Designing a nanobody against a head-tail adaptor protein

The site on this head-tail adaptor protein from Pseudomonadota mixes two kinds of chemistry. Leucine, isoleucine and phenylalanine offer an oily surface, while nearby lysine, aspartate and glutamate are costly to bury without partners. A binder has to cover the first while accommodating the second. Every structure and binding outcome here is a computed prediction, with nothing measured.

Target sequence: MTSPLAGLSRTIGSALSGIFFDAVLYRDAAAAGPNDWTPGAVTTTSYPCKALADAWSAYQIAGGMVAGSDAKVLILAASLSIEPQAGDRVTVRGETYALVSDGGSRPAVMGDPAKALWECRGRR

Starting nanobody: DVQLQASGGGSVQAGGSLRLSCVASQNVSTFLATGWYRQVPGSQRERVALIVLGIILYAGSVEGRFTISRDNAKNSIYLQMNNLKPEDSAVYYCRAVLTSDYWGQGTQVTVSS

Predicted complex (target, then binder):
């Protein structure tokens, strides 16, 4: 069935201004080295997006889903041109969070059924 | 245009509970975000609890003590506040985000030690 958000995806960022903030997702990739014993340069690509960081619930921490030091990093899916993944870093409001999959049973990145949000485990 | 009517505030001793209600003039299921903010005189409004695109967010200072919920049949948003502390004293405002921001008139919560 058509999601109630299907017709509003382009305006969601403006409607939620003040809740989500300007952010940048960084992804590293290594180039092939010039030879087998020389590592290649690491290239970092930046992807602007809208995000916020918040705390996980005491229930989720106590249940072993996430570590107590992890942040919940929410990214508006319409604002990000790629899918986030473990190992990416997100900078929002001056803090940088690595997206992590260790220290709990919850994966580093989960999408919602409507594809409106990426819910990520962030570690400073 | 969305009208929001907040109620349920009052005076309570520390450790007590209150339940805030916010009745909307139209279907709360259509809101992109909805929830509660609070303001102490001389400070900016701060987020207390929001439902944003189906995800619930709480301020760290209220986590585990406050519960936000939504009742679509009654066009209402609720904030159950347990184990209240004097620092929870504030005017509480409900908010709804659709194409614009809409705010309720506020309801005073006073927690005495």
């Amino acid at each position: 069935m058509t999601s109630p958000l299907a017709g509003l995806s382009r305006t969601i960022g403006s409607a939620l201004s003040g809740i989500f903030f300007d952010a940048v997702l960084y992804r590293d990739a290594a180039a092939a080295g010039p030879n087998d014993w020389t590592p290649g340069a690491v290239t970092t690509t930046s992807y602007p997006c809208k995000a916020l960081a918040d705390a996980w619930s005491a229930y989720q921490i106590a249940g072993g889903m996430v570590a107590g030091s992890d942040a919940k990093v929410l990214i508006l899916a319409a604002s990000l041109s790629i899918e986030p993944q473990a190992g990416d870093r997100v900078t929002v409001r001056g803090e940088t969070y690595a997206l992590v999959s260790d220290g709990g049973s919850r994966p580093a990145v989960m999408g919602d059924p409507a594809k409106a949000l990426w819910e990520c485990r962030g570690r400073r | 245009d969305v009208q929001l009517q907040a109620s349920g505030g009052g005076s309570v001793q520390a450790g007590g509970s209150l339940r805030l209600s916010c009745v909307a003039s139209q279907n709360v299921s259509t809101f992109l975000a909805t929830g509660w903010y609070r303001q102490v005189p001389g400070s900016q409004r701060e987020r207390v609890a929001l439902i944003v695109l189906g995800i619930i967010l709480y301020a760290g200072s209220v986590e585990g003590r406050f519960t936000i919920s939504r009742d679509n049949a009654k066009n209402s948003i609720y904030l159950q506040m347990n184990n209240l502390k004097p620092e929870d004293s504030a005017v509480y405002y409900c908010r709804a985000v659709l194409t614009s921001d809409y705010w309720g008139q506020g309801t005073q919560v006073t927690v005495s030690s």

Numbering runs sequentially along each chain, without an antibody scheme. Mutations are always in the binder, and each candidate is built on and compared with the running best, initially the starting nanobody.

Problem. What does Arg95Thr do in CDR3?

Solution. The predicted effect is negative. Arg95 rests against target Ile19, which the shorter threonine may not reach, but the candidate's placement is too uncertain to tell.

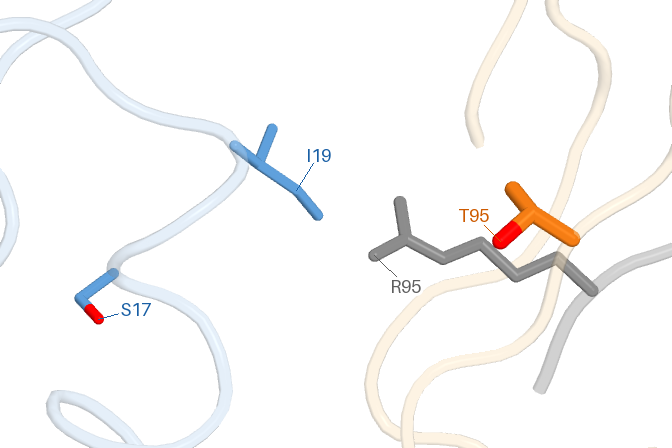
Arg95Thr near target Ser17 and Ile19, with the old side chain gray, the new one orange and target residues blue. Only one of the repeated predictions is pictured each time, with dashes for its possible hydrogen bonds; the description keeps to bonds found in a majority of the models.

Problem. How does Leu32Ile in CDR1 fare with Leu57Glu in CDR2?

Solution. The modelled interaction gets much weaker. Leu32 grazes target Ala15 and Leu16, while Leu57 lies against target Leu52 and Leu74. A carboxylate plausibly suits those leucines poorly, though the mutations are not separated and no reliable complex emerges.

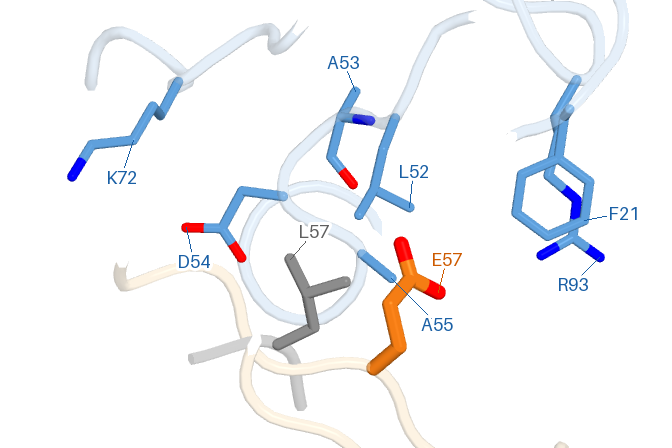
Leu57Glu with target Leu52, Asp54 and Lys72.

Problem. What follows from Ile56Gln with Leu57Tyr?

Solution. The pair is expected to hurt. Ile56 only brushes target Lys72, and a rigid tyrosine may fit the target leucines less well than Leu57. Without a dependable structure, the cause stays open.

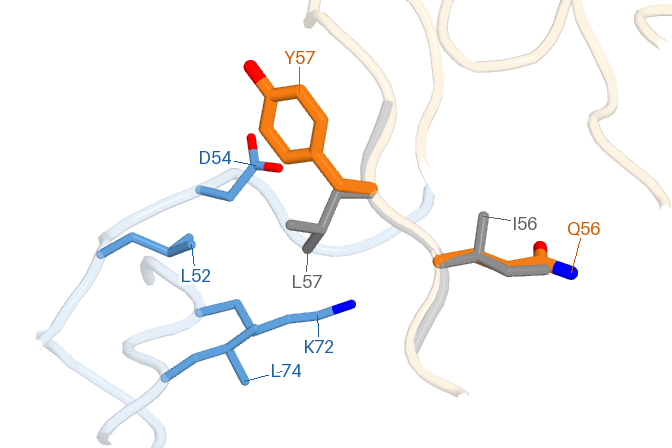
Ile56Gln and Leu57Tyr, laid onto the earlier pose, near target Leu52, Lys72 and Leu74.

Problem. How does Leu32Ile combine with Val97Arg in CDR3?

Solution. The combination is computed to be unfavorable. Val97 sits against target Ala15 and Leu16, nonpolar helix residues that offer arginine no charge partner. That is only a possible cause, since position 32 also changes and the docking is uncertain.

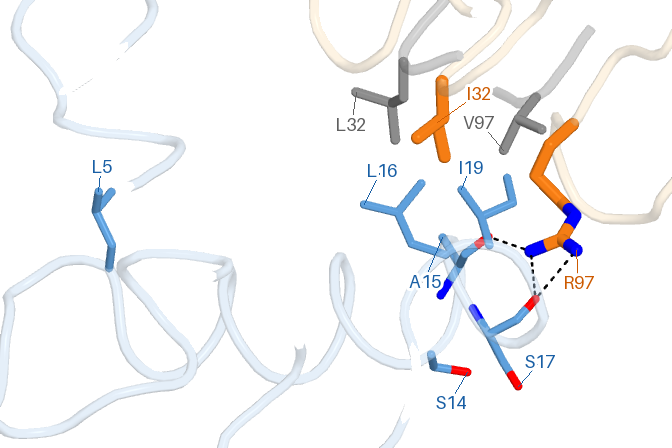
Leu32Ile and Val97Arg beside target Ala15, Leu16 and Ile19.

Problem. What happens with Leu57Met?

Solution. The modelled interaction gets stronger, making this the running best. Met57 keeps leucine's contacts with target Leu52 and Leu74 and adds Ala53, Asp54 and Lys72, probably because its flexible, unbranched chain can follow the strand surface. Binder Arg47 gains a hydrogen bond to the backbone of target Ala53, while binder Leu50 and Arg95 loosen from target Ile19.

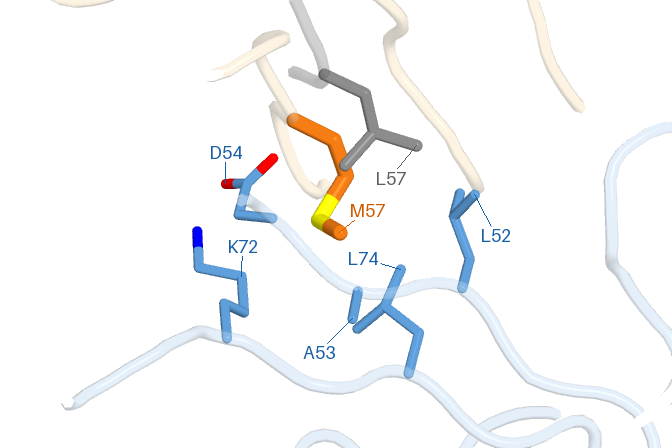
Leu57Met among target Leu52, Ala53, Asp54, Lys72 and Leu74.

Problem. What is the effect of Met57Leu with Val97Arg?

Solution. It is predicted to be strongly negative. The candidate gives up methionine's broad contact and puts a charge where Val97 meets target Ala15 and Ile19. Both may contribute, but no trustworthy arrangement is found.

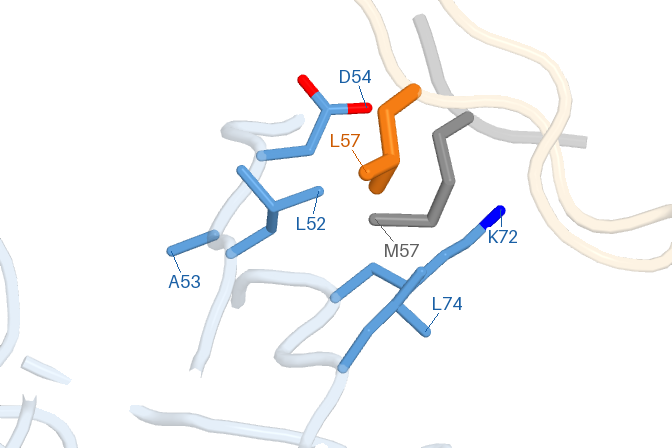
Met57Leu with target Leu52, Asp54, Lys72 and Leu74.

Problem. How does Ile55His perform in CDR2?

Solution. It is expected to hurt. Ile55 touches target Lys72, Leu74 and Glu119, and histidine trades Lys72 for Leu117. Binder Arg47 also loses its hold on target Leu52 and Ala53, suggesting that the ring disturbs the fit beyond its own position.

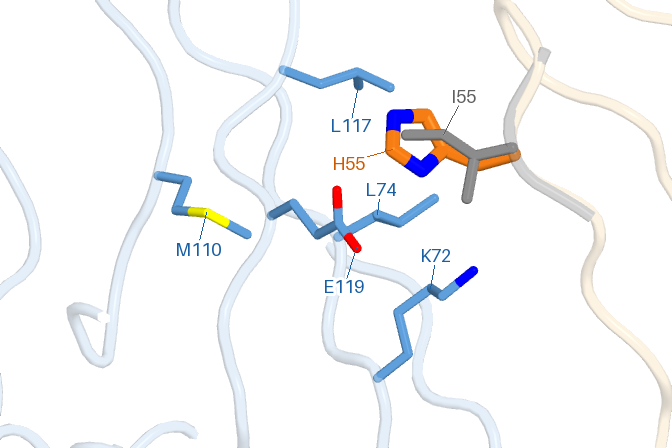
Ile55His near target Lys72, Leu74, Leu117 and Glu119.

Problem. What comes of Tyr58Ile with Arg95Ile?

Solution. The pair is computed to be favorable, and both mutations enter the running best. Position 58 keeps its backbone hydrogen bond to target Asp54, and position 95 still only skims target Ile19. The gain may be indirect: binder Val52 reaches target Leu74, binder Leu53 reaches target Ile12, and binder Glu63 no longer crowds the like-charged target Asp54.

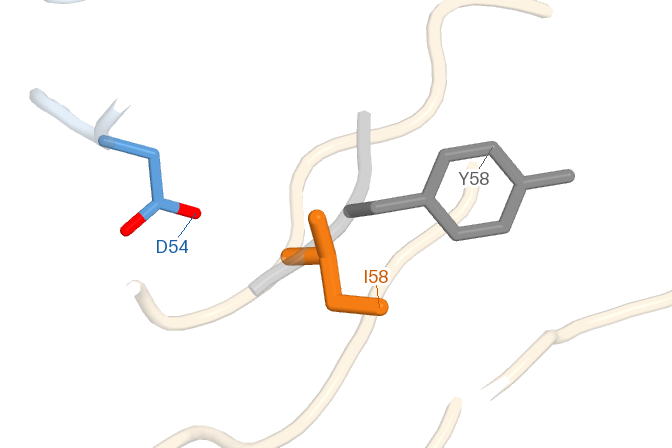
Tyr58Ile beside target Asp54.

Problem. How do Leu32Pro and Ile55Ser fare together?

Solution. The modelled interaction gets weaker. Pro32 keeps target Leu16 but loses Ile12. Ser55 keeps target Leu74 and hydrogen-bonds to Glu119, but loses Lys72. The new bond apparently cannot repay the lost nonpolar contact.

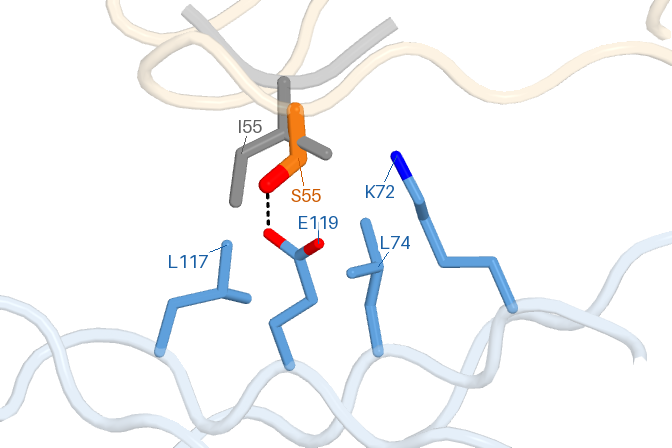
Ile55Ser with target Lys72, Leu74 and Glu119.

Problem. What results from Leu50His with Ile55Tyr?

Solution. The pair is expected to hurt badly. Leu50 lightly touches target Ile19 and Leu52, whereas His50 has no lasting partner. Tyr55, like histidine there, trades target Lys72 for Leu117. Binder Val52 and Val97 slip off target Leu74 and Ile19 respectively, so the rings may unsettle neighboring contacts.

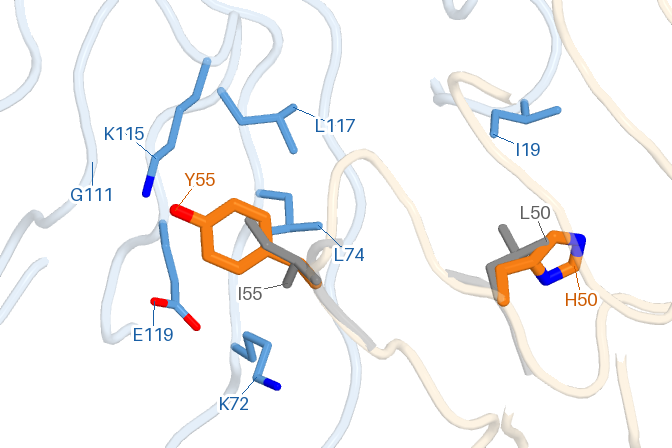
Leu50His and Ile55Tyr near target Ile19, Leu74, Leu117 and Glu119.

Problem. What do Ile58Tyr and Val97Trp do?

Solution. Their predicted effect is strongly negative. Trp97 meets target Leu16 and Ile19 just as valine does, finding no new partner for its bulk. Tyr58 loses the backbone hydrogen bond to target Asp54, and binder Arg47 loses its salt bridge to the same residue. Either mutation could be responsible.

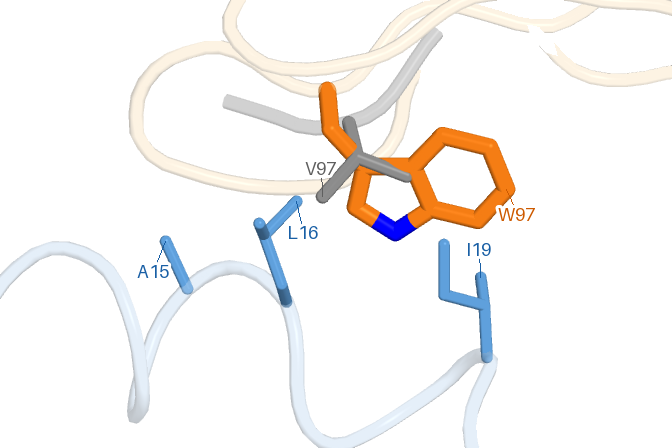
Val97Trp against target Ala15, Leu16 and Ile19.

Problem. How does Leu98Asn perform in CDR3?

Solution. The modelled interaction gets far weaker. Leu98 merely grazes target Ala15, and Asn98 gains a hydrogen bond between its backbone and that of target Gly13. However, binder Leu53 leaves target Ile12 and binder Ile58 loses its bond to target Asp54. Leucine may help position the binder despite touching little.

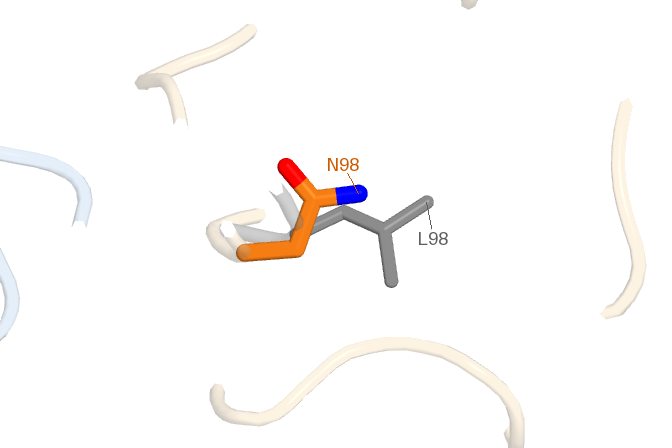
Leu98Asn, with the old binder laid onto the new pose and no target residue close enough to draw.

Problem. What follows from Leu53His with Ile55Val?

Solution. The pair is computed to be highly unfavorable, and the binder docks differently. Leu53 covers target Ile12, Leu16 and Leu117, whereas His53 leaves the helix and hydrogen-bonds to target Lys72 and Glu119. Val55 moves toward target Leu52 and Asp54. The polar bonds seem a poor exchange for the oily helix contacts.

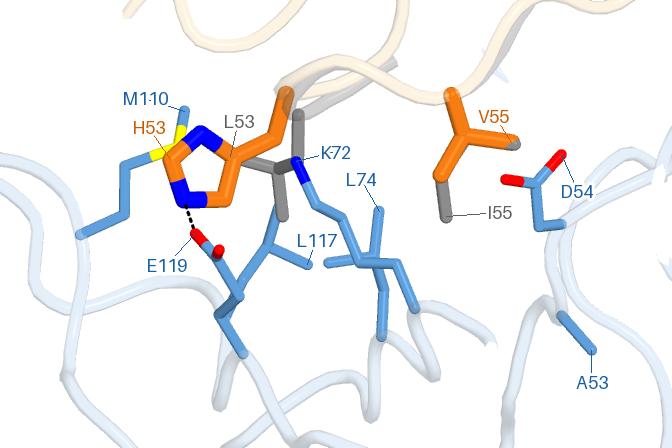
Leu53His and Ile55Val near target Lys72, Leu74 and Glu119, with the old binder laid onto the new pose.

Problem. What does Ile58Tyr do alone?

Solution. It is expected to hurt greatly, and the binder cannot be placed reliably. Isoleucine therefore matters in this background, although its hydrogen bond to target Asp54 uses the backbone and does not explain why.

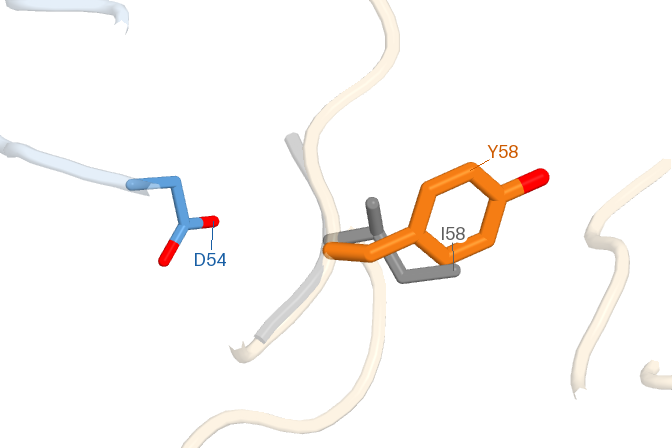
Ile58Tyr, laid onto the earlier pose, beside target Asp54.

Problem. What about Ile58Tyr with Ala59Phe?

Solution. The predicted effect is positive, and both join the running best. Ala59 only brushes target Asp54, but Phe59 lies against target Leu52. Tyr58 now meets target Trp56 and makes a backbone hydrogen bond with target Ala55. Binder Arg47 trades its salt bridge for contact with target Ile19 and Phe21. Comparison with Ile58Tyr alone credits Phe59, which probably anchors an arrangement that suits tyrosine.

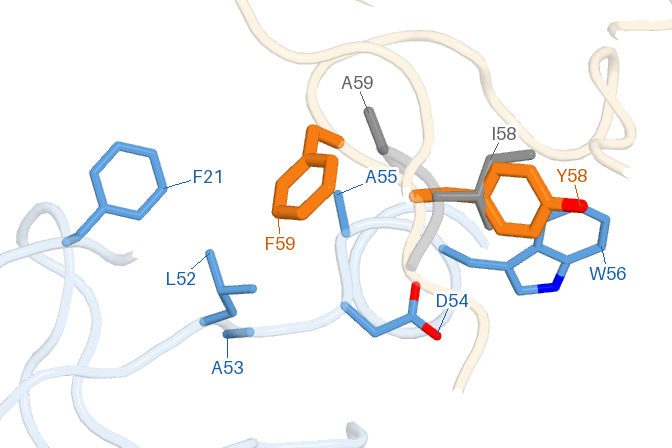
Ile58Tyr and Ala59Phe with target Phe21, Leu52, Ala55 and Trp56.

Problem. How do Ile55Leu and Met57Ile fare?

Solution. The modelled interaction gets much weaker. Both positions lose target Lys72, and Ile57 also loses target Leu52 and Ala53. The side chains remain hydrophobic, so shape and reach are the likely difference.

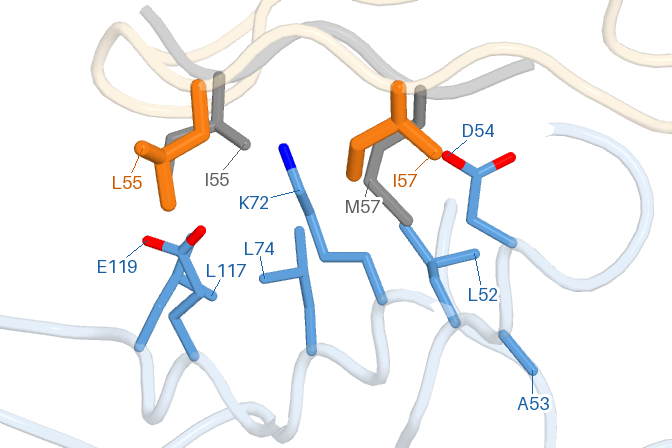
Ile55Leu and Met57Ile near target Leu52, Lys72, Leu74 and Glu119.

Problem. What comes of Leu32Trp with Ala33Val in CDR1?

Solution. The pair is computed to be very unfavorable. Leu32 nestles against target Ile12 and Leu16, and Ala33 skims target Leu16 and Ile19. Larger residues may crowd the helix, though the modelled complex is too uncertain to confirm it.

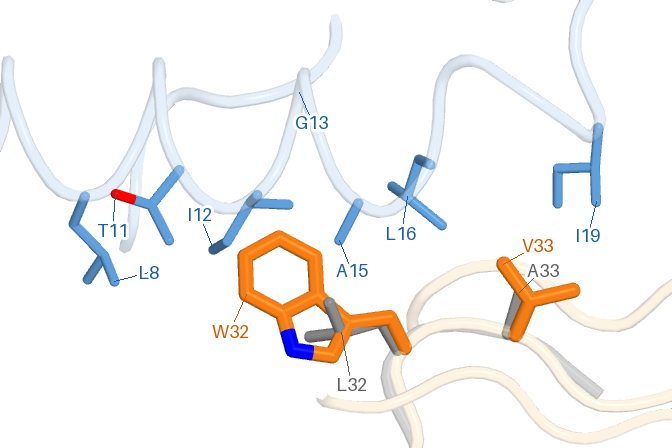
Leu32Trp and Ala33Val, laid onto the earlier pose, near target Ile12, Leu16 and Ile19.

Problem. What happens with Ile55Glu and Val97Phe?

Solution. They are expected to hurt severely, and no dependable docking results. Glu55 could pair with target Lys72 but also faces target Leu74 and the like-charged Glu119. Phe97 may be too bulky where valine lightly touches target Ala15, Leu16 and Ile19.

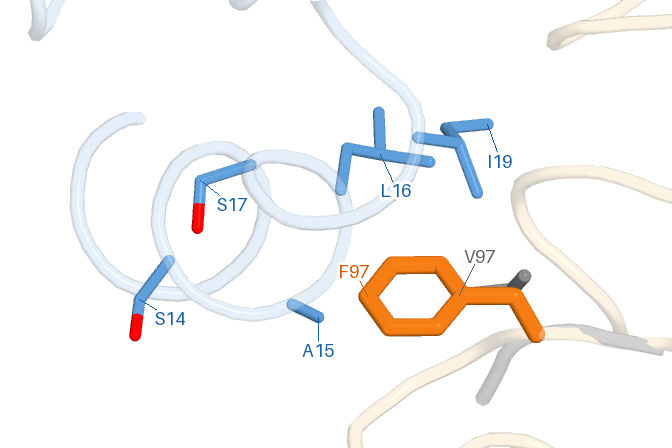
Val97Phe, laid onto the earlier pose, beside target Ala15, Leu16 and Ile19.

Problem. What is the effect of Met57Leu with Phe59Ala?

Solution. It is predicted to be strongly negative, and the binder shifts. Leu57 meets target Ile19 and Leu52 but abandons Ala53, Asp54, Lys72 and Leu74. Ala59 has no stable partner, and binder Arg47 leaves target Ile19 and Phe21. This fits the earlier evidence for both methionine and phenylalanine.

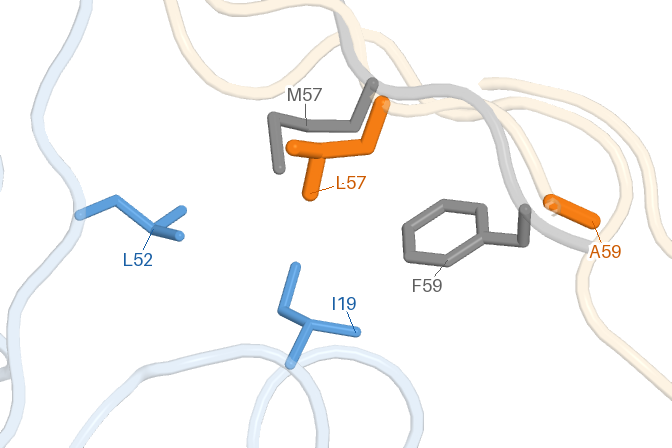
Met57Leu and Phe59Ala near target Ile19 and Leu52, with the old binder laid onto the new pose.

The overall best design carries Leu57Met, Ala59Phe and Arg95Ile, with position 58 back at tyrosine. Its interface is modelled with confidence, and its predicted interaction is far stronger than the starting nanobody's.

Final nanobody: DVQLQASGGGSVQAGGSLRLSCVASQNVSTFLATGWYRQVPGSQRERVALIVLGIIMYFGSVEGRFTISRDNAKNSIYLQMNNLKPEDSAVYYCIAVLTSDYWGQGTQVTVSS

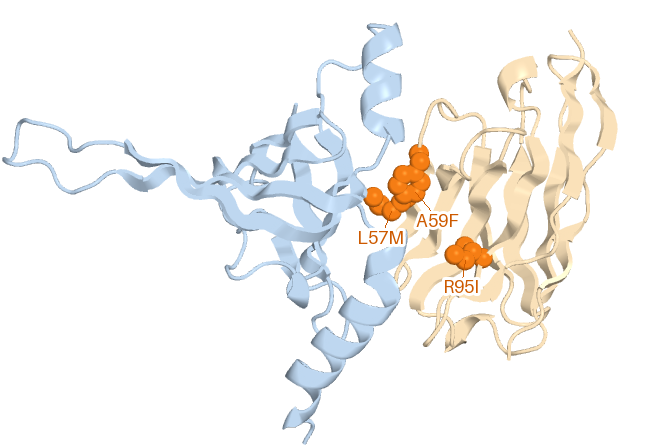
The final complex, with the target pale blue, the binder pale orange and side chains that differ from the start as orange spheres.

The predictions favor a binder that covers the target's strands with well-fitted nonpolar CDR2 side chains. That means flexible Met57 across target Leu52, Lys72 and Leu74, branched Ile55 beside target Leu74 and Glu119, and aromatic Phe59 on target Leu52. Tyr58 reaches target Trp56 and is favored when accompanied by Phe59. Around target Ile12, Leu16, Ile19 and Phe20, the predictions favor moderate aliphatic residues such as binder Leu32, Leu50, Val52 and Leu53. Framework Arg47 adds a hydrogen bond to the backbone of target Ile19, while Ile95 has no isolated benefit.

The predictions disfavor charge or large rings at binder position 97, added bulk in CDR1, and trading nonpolar contact for hydrogen bonds, though most of this evidence comes from paired mutations. They also caution against replacing lightly touching residues such as binder Leu98, or assuming that one hydrophobic shape can stand in for another.